Engineer: Which surface does this nanobody cover on the bacterial gamma-butyrobetaine hydroxylase-like N-terminal domain-containing protein?

Target: MVLVKKKAKPEKIILSEDIYILWRDGHESHISYFDLRDACPCASCVDELSGEKTLDSNTIPKDIRPLKSEYVGNYALRVYWSDKHDTGIFHYKMLRDFEKST

Starting nanobody: EVQLLESGGGEVQPGGSLRLSCAASGFTFSNYLMSWYRQAPGKQREWVSIILPRGRGLYAESVKGRFTISRDNAKNTLYLQMSSLRAEDTAVYYCARIKKNVFDVRGESAVDYWGQGTLVTVKP

The predicted pose of the binder on its target:
């Protein structure tokens, strides 16, 4: 991990053809809608006790997109998906680390 | 007062090129996302392109590979380089300033100020 001088705090979040995040330390993230939906951490998509993913990726529409989004406090983004799934709360740390695992 | 003044429109042959400019004043230009829209006769205004904070452009599928968005913050100017123009590109092109506190930037509801528009006509 290269030196990270600030906690993962977004300066700007843009929803267009992907999720673009400009972080306050100048880093940029690009996350596809499908990949974010597939990684939804809510109780319907991940078993709370085991941590096992229960969402079947094959059930996600290939043209999945956000209908709207909102901030959750100062720490997360909630996304309301076009497949009517609206329980996804994505912590900024998760969003920041999303691309670094690749 | 916020002003967005487009220029560079005109008539062009199919396959031709035009460069649109949008002169911005009345606000700190570098602090805002900027976008291009267009409206063909009898149709709804549609999103064409947006320039991201680090300079990457995003484009509607219909213009991808043919149009290039750019900005010059020192000159407070937004540009749209249009190449390989087609008859279906005929429209009034609008410069648009994007609201600071919106997530979805491709809908008209994301825009707080519009330019007057500049007409681009691609001859049949």
């Amino acid at each position: 991990m290269v030196l990270v001088k600030k906690k993962a705090k977004p300066e700007k979040i843009i929803l267009s053809e992907d999720i673009y995040i400009l972080w306050r330390d100048g880093h940029e993230s690009h996350i596809s809608y499908f990949d974010l939906r597939d990684a939804c951490p809510c109780a319907s998509c991940v078993d709370e006790l085991s941590g096992e993913k229960t969402l079947d990726s094959n059930t996600i529409p290939k043209d999945i997109r956000p209908l709207k989004s909102e901030y959750v406090g100062n720490y997360a983004l909630r996304v309301y998906w076009s497949d009517k799934h609206d329980t996804g709360i994505f912590h900024y740390k998760m969003l920041r680390d999303f691309e670094k695992s690749t | 007062e916020v002003q967005l003044l487009e220029s560079g429109g005109g008539e062009v042959q199919p396959g031709g090129s035009l460069r649109l400019s949008c002169a911005a004043s009345g606000f700190t230009f570098s602090n805002y996302l900027m976008s291009w829209y267009r409206q063909a006769p009898g149709k709804q205004r549609e999103w064409v392109s947006i320039i991201l904070p680090r300079g990457r452009g995003l484009y509607a599928e219909s213009v991808k590979g043919r149009f290039t968005i750019s900005r010059d913050n020192a000159k407070n100017t937004l540009y749209l380089q249009m190449s390989s123009l087609r008859a279906e590109d005929t429209a009034v092109y609008y410069c648009a300033r994007i609201k600071k506190n919106v997530f979805d930037v491709r809908g008209e509801s994301a825009v707080d100020y519009w330019g007057q528009g500049t007409l681009v006509t691609v001859k049949p």

Analyst: It covers several strands and adjoining loops, mainly through CDR2 and CDR3. All structures and binding effects here are computed, with no experimental test. Numbering is sequential along each chain, not by an antibody scheme. Each variant modifies the reference, the best nanobody so far, and is compared with it.

Engineer: What does Val102Gly/Arg106Glu do?

Analyst: Val102 grazes target Lys12 and Ile13, while Arg106 rests on target Ser16 and forms a salt bridge with Glu17. Predicted binding is reduced. No reliable pose emerges; a looser loop or the reversed charge could be responsible.

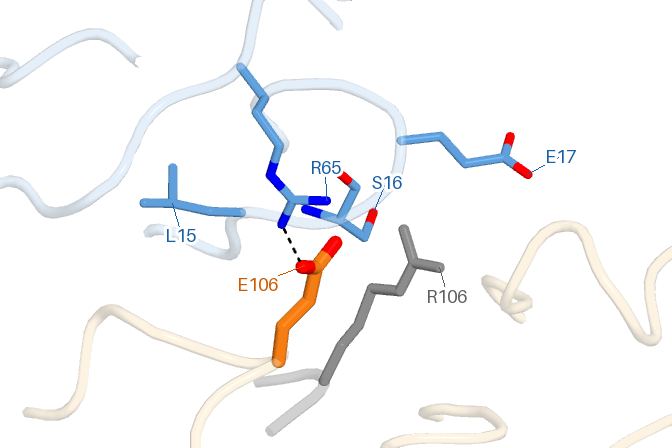
Arg106Glu near target Ser16 and Glu17, with the old side chain gray, the new one orange and target residues blue. In every panel, a dashed line is a polar contact in that particular model; the text counts only contacts that most of the models share.

Engineer: And Arg106Glu alone?

Analyst: Replacing just that partner of target Glu17 also has a negative predicted effect. The pose is uncertain, but two neighboring carboxylates would plausibly repel.

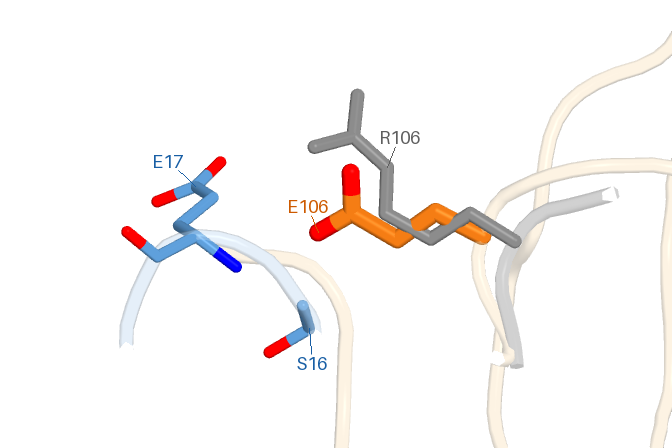
Arg106Glu beside target Ser16 and Glu17.

Engineer: What about Arg54Tyr/Val105Pro/Arg106Lys?

Analyst: Arg54 touches target Leu22 and Glu28 and hydrogen-bonds to the Gly26 backbone. Val105 contacts target Ile14 and pairs backbones with Leu15; Arg106 bridges to target Glu17. The variant is predicted to bind more weakly, with no dependable placement. Proline lacks an amide hydrogen and may disrupt the pairing, though its effect is not isolated.

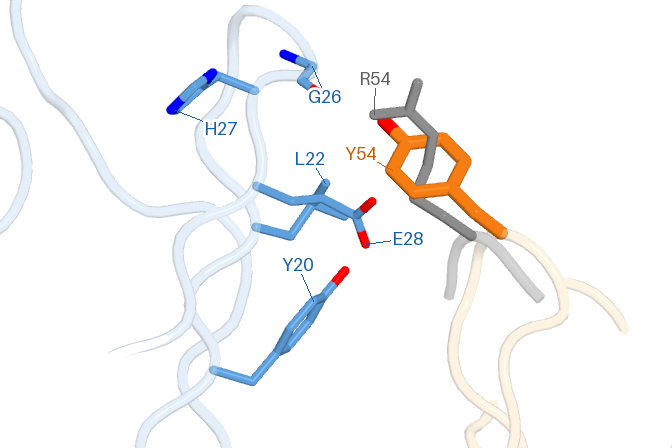
Arg54Tyr, overlaid on the reference pose, near target Leu22, Gly26 and Glu28.

Engineer: How does Asn31Asp/Arg56Thr fare?

Analyst: Asn31 has no lasting contact, and Arg56 leans on and hydrogen-bonds to target His30. Predicted binding is improved, making this the reference. Thr56 meets target Tyr20 and hydrogen-bonds to Glu28, while Asp31 stays unengaged. The short hydroxyl side chain seems compatible here, but neither substitution can take sole credit.

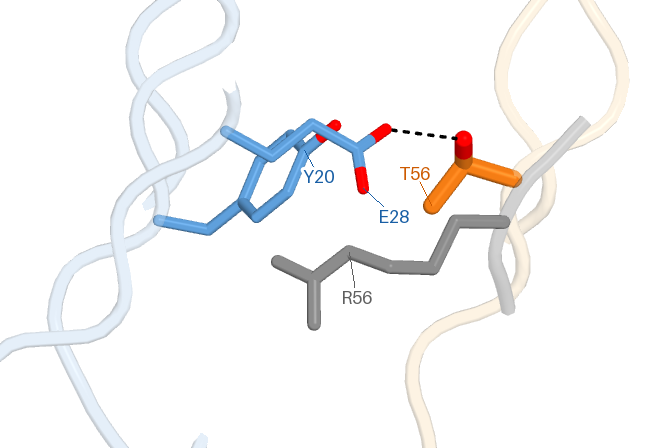
Arg56Thr near target Tyr20 and Glu28, with the old binder overlaid on the new pose.

Engineer: What happens with Leu58Trp?

Analyst: Leu58 lies against target Ile14 and Tyr20. The substitution is predicted to destabilize the complex greatly. No clear pose results, perhaps because the indole is too bulky for this hydrophobic patch.

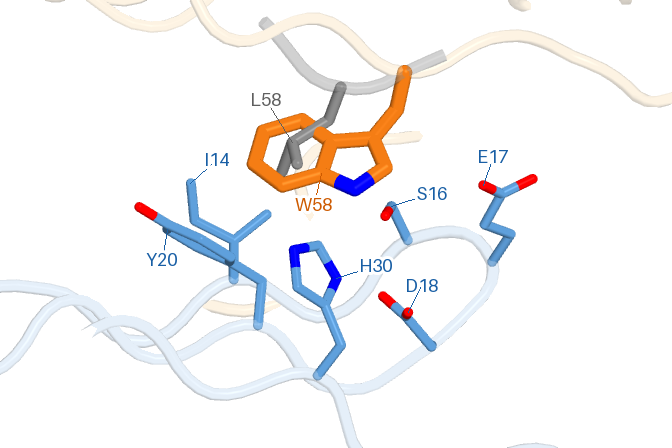
Leu58Trp beside target Ile14 and Tyr20.

Engineer: And Leu52Ile/Leu58Pro/Phe103Tyr?

Analyst: Both leucines cover target Ile14 and Tyr20. Phe103 occupies a pocket of target Ile13, Leu15, Ser69, Glu70, Tyr71 and Leu77, pairing backbones with Leu15. By the model, this variant is less likely to bind. Its placement is unresolved; proline might distort CDR2, or tyrosine's hydroxyl might be costly to bury.

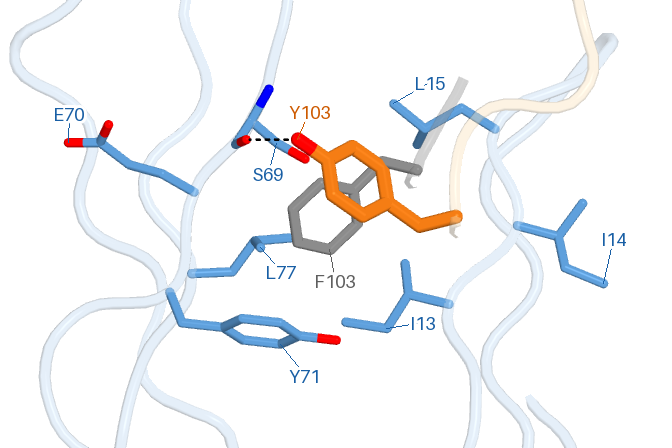
Phe103Tyr among target Ile13, Leu15, Tyr71 and Leu77.

Engineer: What of Phe103Leu/Val105Tyr?

Analyst: Phe103 fills that pocket, Val105 touches target Ile14, and both bond to the target's Leu15 backbone. The predicted effect is strongly negative. Without a trustworthy pose, I can only suggest that leucine underfills the pocket or tyrosine crowds the strand.

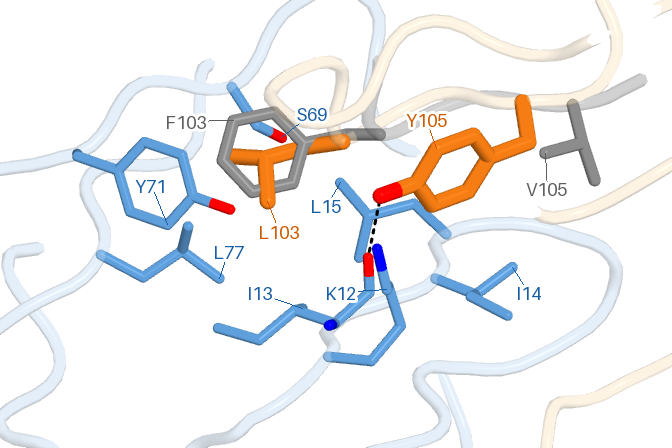
Phe103Leu/Val105Tyr near target Ile13, Ile14, Leu15 and Tyr71.

Engineer: What does Phe103Met give?

Analyst: It replaces the same pocket-filling ring. The variant is predicted to bind more tightly and becomes the reference. Met103 keeps the backbone bond and the pocket contacts, except packing against target Leu15. Binder Arg54 and Val102 gain hydrogen bonds to target Gly26 and Lys12, respectively, and Val105 reaches target Ser16. Flexible methionine may help this particular loop settle.

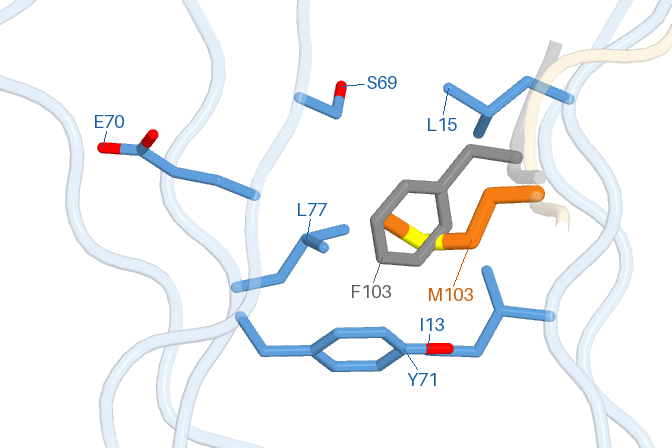
Phe103Met among target Ile13, Ser69, Tyr71 and Leu77.

Engineer: And Met103Ile/Arg106Glu?

Analyst: Met103 holds the pocket. Arg106 now touches target Ser16 and Pro66, bonding to the latter's backbone near the positive Arg65. Predicted binding is sharply reduced, and no pose is credible. Branched isoleucine may fit poorly, and glutamate cannot donate arginine's hydrogen bond.

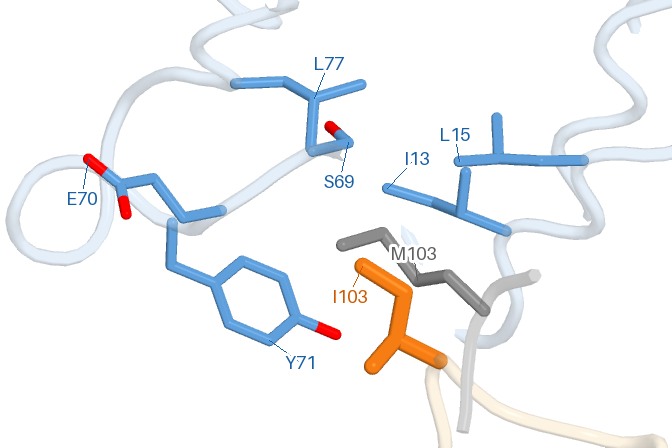
Met103Ile among target Ile13, Leu15, Tyr71 and Leu77.

Engineer: How about Gly57Ala/Asp104Val/Gly107Phe?

Analyst: Neither glycine has a steady partner, and Asp104 touches target Leu15. The combination is predicted to bind much more weakly. The nanobody shifts: Val104 meets target Ile13, Leu15 and Tyr71, and Phe107 meets target Leu15 and Ser16. Binder Pro53 and Arg54 leave target Leu22. The rearrangement may cost more than the new contacts return.

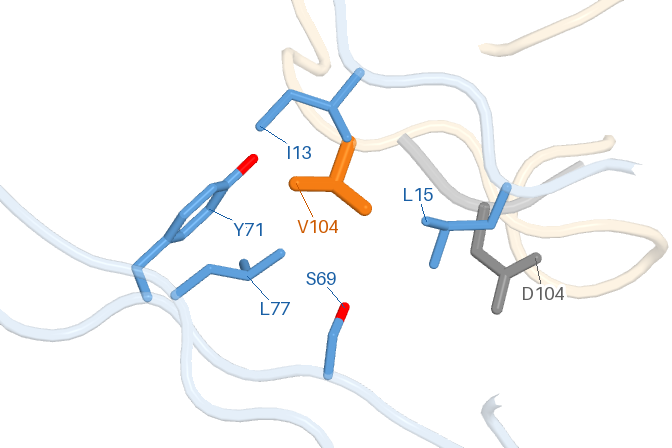
Asp104Val near target Ile13, Leu15 and Tyr71, with the old binder overlaid on the new pose.

Engineer: What does Gly57Ala do by itself?

Analyst: Gly57 makes no regular contact, and predicted binding is essentially unchanged, so the reference stays. Ala57 is also unengaged, while nearby CDR2 contacts reshuffle. Alanine alone therefore seems insufficient to explain the previous loss.

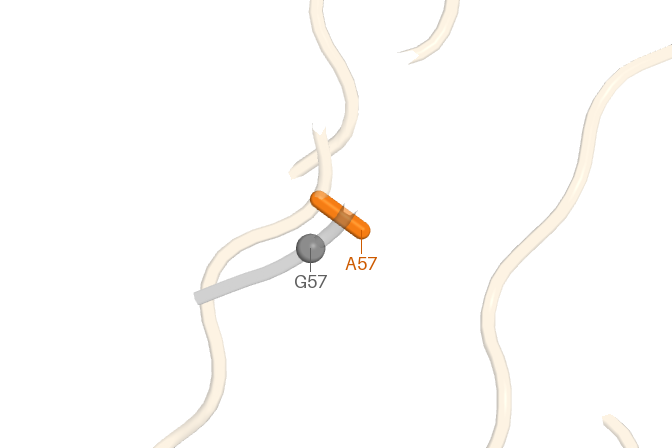
Gly57Ala, with no target residue close enough to draw.

Engineer: And Lys100Glu/Asp104Val/Gly107Phe?

Analyst: Of these, only Asp104 has a steady partner, target Leu15. The predicted effect is positive, and this becomes the reference. Val104 nestles against target Leu15, Pro66 and Lys68, and Phe107 against target Leu67, although binder Pro53 leaves target Tyr20 and Leu22. Broader nonpolar coverage may help. Glu100 has no persistent partner, so contacts do not explain why the same pair fares so differently alongside Gly57Ala.

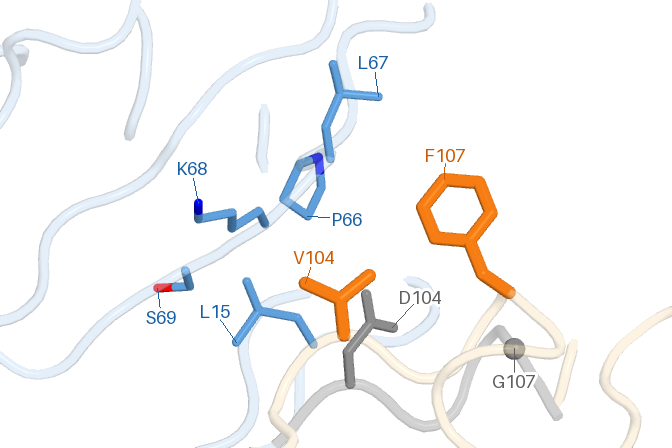
Asp104Val/Gly107Phe beside target Leu15, Pro66, Leu67 and Lys68.

Engineer: What follows from Leu52Phe/Tyr59Lys/Arg106Asn?

Analyst: Leu52 contacts target Lys12, Ile14 and Tyr20, and Tyr59 brushes target Glu17. Arg106 lies along target Arg65 and bonds to Pro66. The model makes this variant far less likely to bind. In a shifted pose, Phe52 adds target Leu22, Lys59 is unengaged, and Asn106 only skims target Leu15 and Leu67. Met103's backbone bond moves from target Leu15 to Ile13, suggesting a less favorable strand alignment.

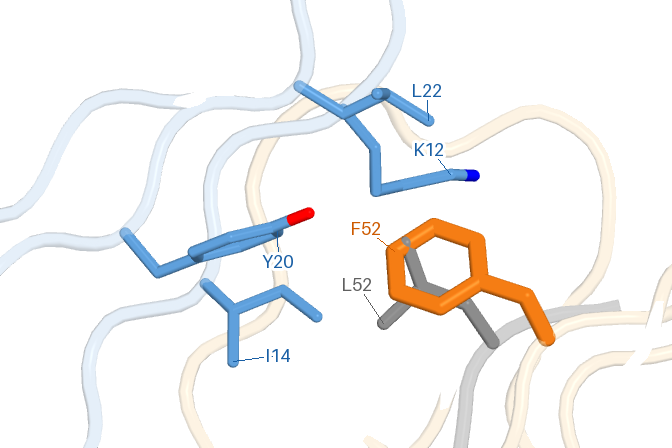
Leu52Phe near target Lys12, Ile14, Tyr20 and Leu22.

Engineer: And Leu33Trp/Val105Leu?

Analyst: Both original residues touch target Ile14; Val105 also meets target Ser16 and bonds to Leu15. The pair is predicted to destabilize the complex substantially. Trp33 adds target Lys12, Leu105 keeps the backbone bond but loses target Ser16, and binder Thr56 leaves target Tyr20. Crowding is possible, but these modest changes hardly explain so large a loss.

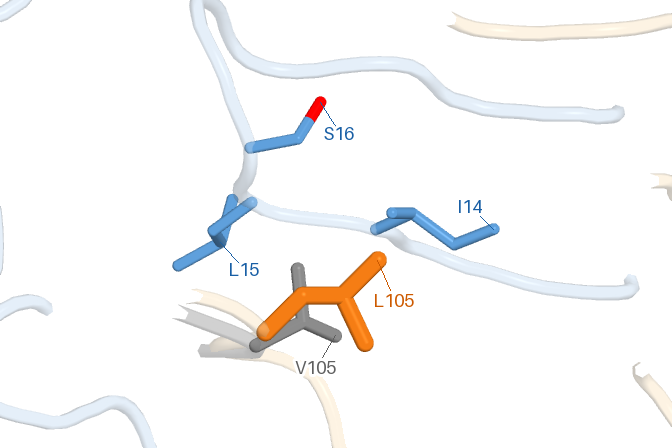
Val105Leu beside target Ile14, Leu15 and Ser16.

Engineer: What about the reversion Thr56Arg?

Analyst: Thr56 rests on target Tyr20. The predicted effect is about neutral, so threonine stays. Arg56 keeps that contact and adds a salt bridge to target Glu28, whose benefit may be offset by desolvating and ordering a long side chain.

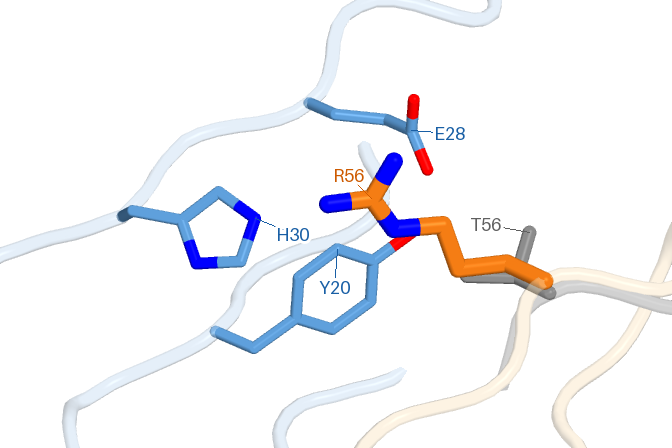
Thr56Arg near target Tyr20, Glu28 and His30.

Engineer: How does Met103Phe/Val104Asp/Arg106Asp compare?

Analyst: Met103 sits in the pocket, Val104 covers target Leu15, Pro66 and Lys68, and Arg106 bonds to target Pro66. Predicted binding is greatly reduced. Phe103 fills the pocket, and both aspartates form salt bridges with target Arg65. However, contacts with target Pro66 and Lys68 disappear, and Asp106 approaches the negative target Glu17, which together may outweigh the bridges.

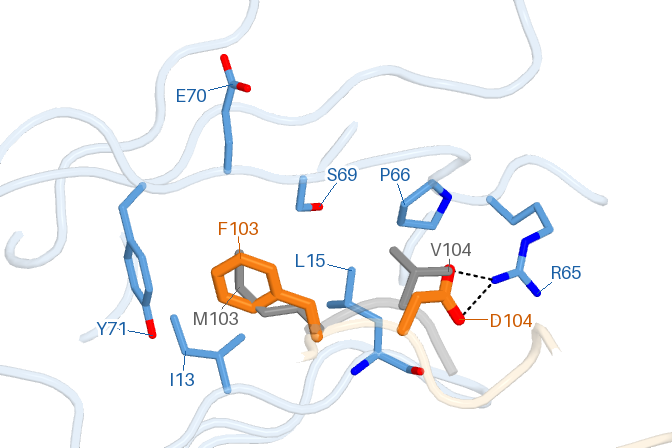
Met103Phe/Val104Asp near target Leu15, Arg65, Pro66 and Tyr71.

Engineer: And Met103Phe alone?

Analyst: This exchanges only the pocket residue, and predicted binding is roughly unchanged, so methionine stays. Phe103 retains the contacts and adds packing against target Leu15. Methionine's earlier advantage apparently depends on its surroundings, and the preceding loss points to one or both aspartates.

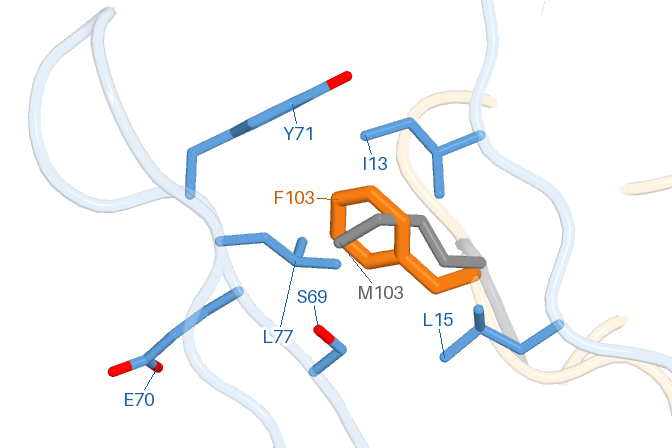
Met103Phe among target Ile13, Leu15, Tyr71 and Leu77.

Engineer: Which design is best overall?

Analyst: The one carrying Asn31Asp/Arg56Thr/Lys100Glu/Phe103Met/Asp104Val/Gly107Phe. It is predicted to bind much more tightly than the start, with a confidently modeled interface.

Final nanobody: EVQLLESGGGEVQPGGSLRLSCAASGFTFSDYLMSWYRQAPGKQREWVSIILPRGTGLYAESVKGRFTISRDNAKNTLYLQMSSLRAEDTAVYYCARIKENVMVVRFESAVDYWGQGTLVTVKP

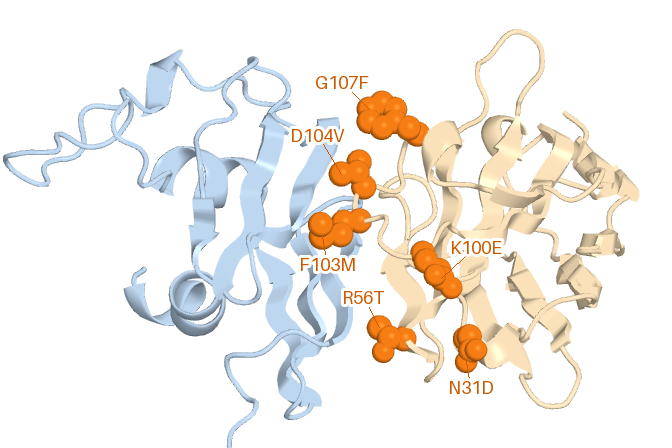
The final complex, with the target pale blue, the binder pale orange and side chains that differ from the start as orange spheres.

Engineer: What does this target want from a binder?

Analyst: The predictions favor a CDR3 whose residues 103 and 105 pair backbones with target Leu15, with methionine or phenylalanine at 103 filling the pocket beside target Ile13, Tyr71 and Leu77. Val104 and Phe107, introduced with Glu100, extend coverage across target Pro66 to Lys68. Around target Ile14 and Tyr20, they favor moderate aliphatic side chains: binder Leu33, Leu52, Leu58 and Val105. Position 56 accepts threonine or arginine.

They also favor keeping binder Arg106, since every variant replacing it has reduced predicted binding, although only glutamate appears alone. They argue against an acid there and tryptophan at 58. More tentatively, because the evidence comes from combined substitutions, they disfavor extra bulk at 33, 52 or 105 and proline at 58 or 105.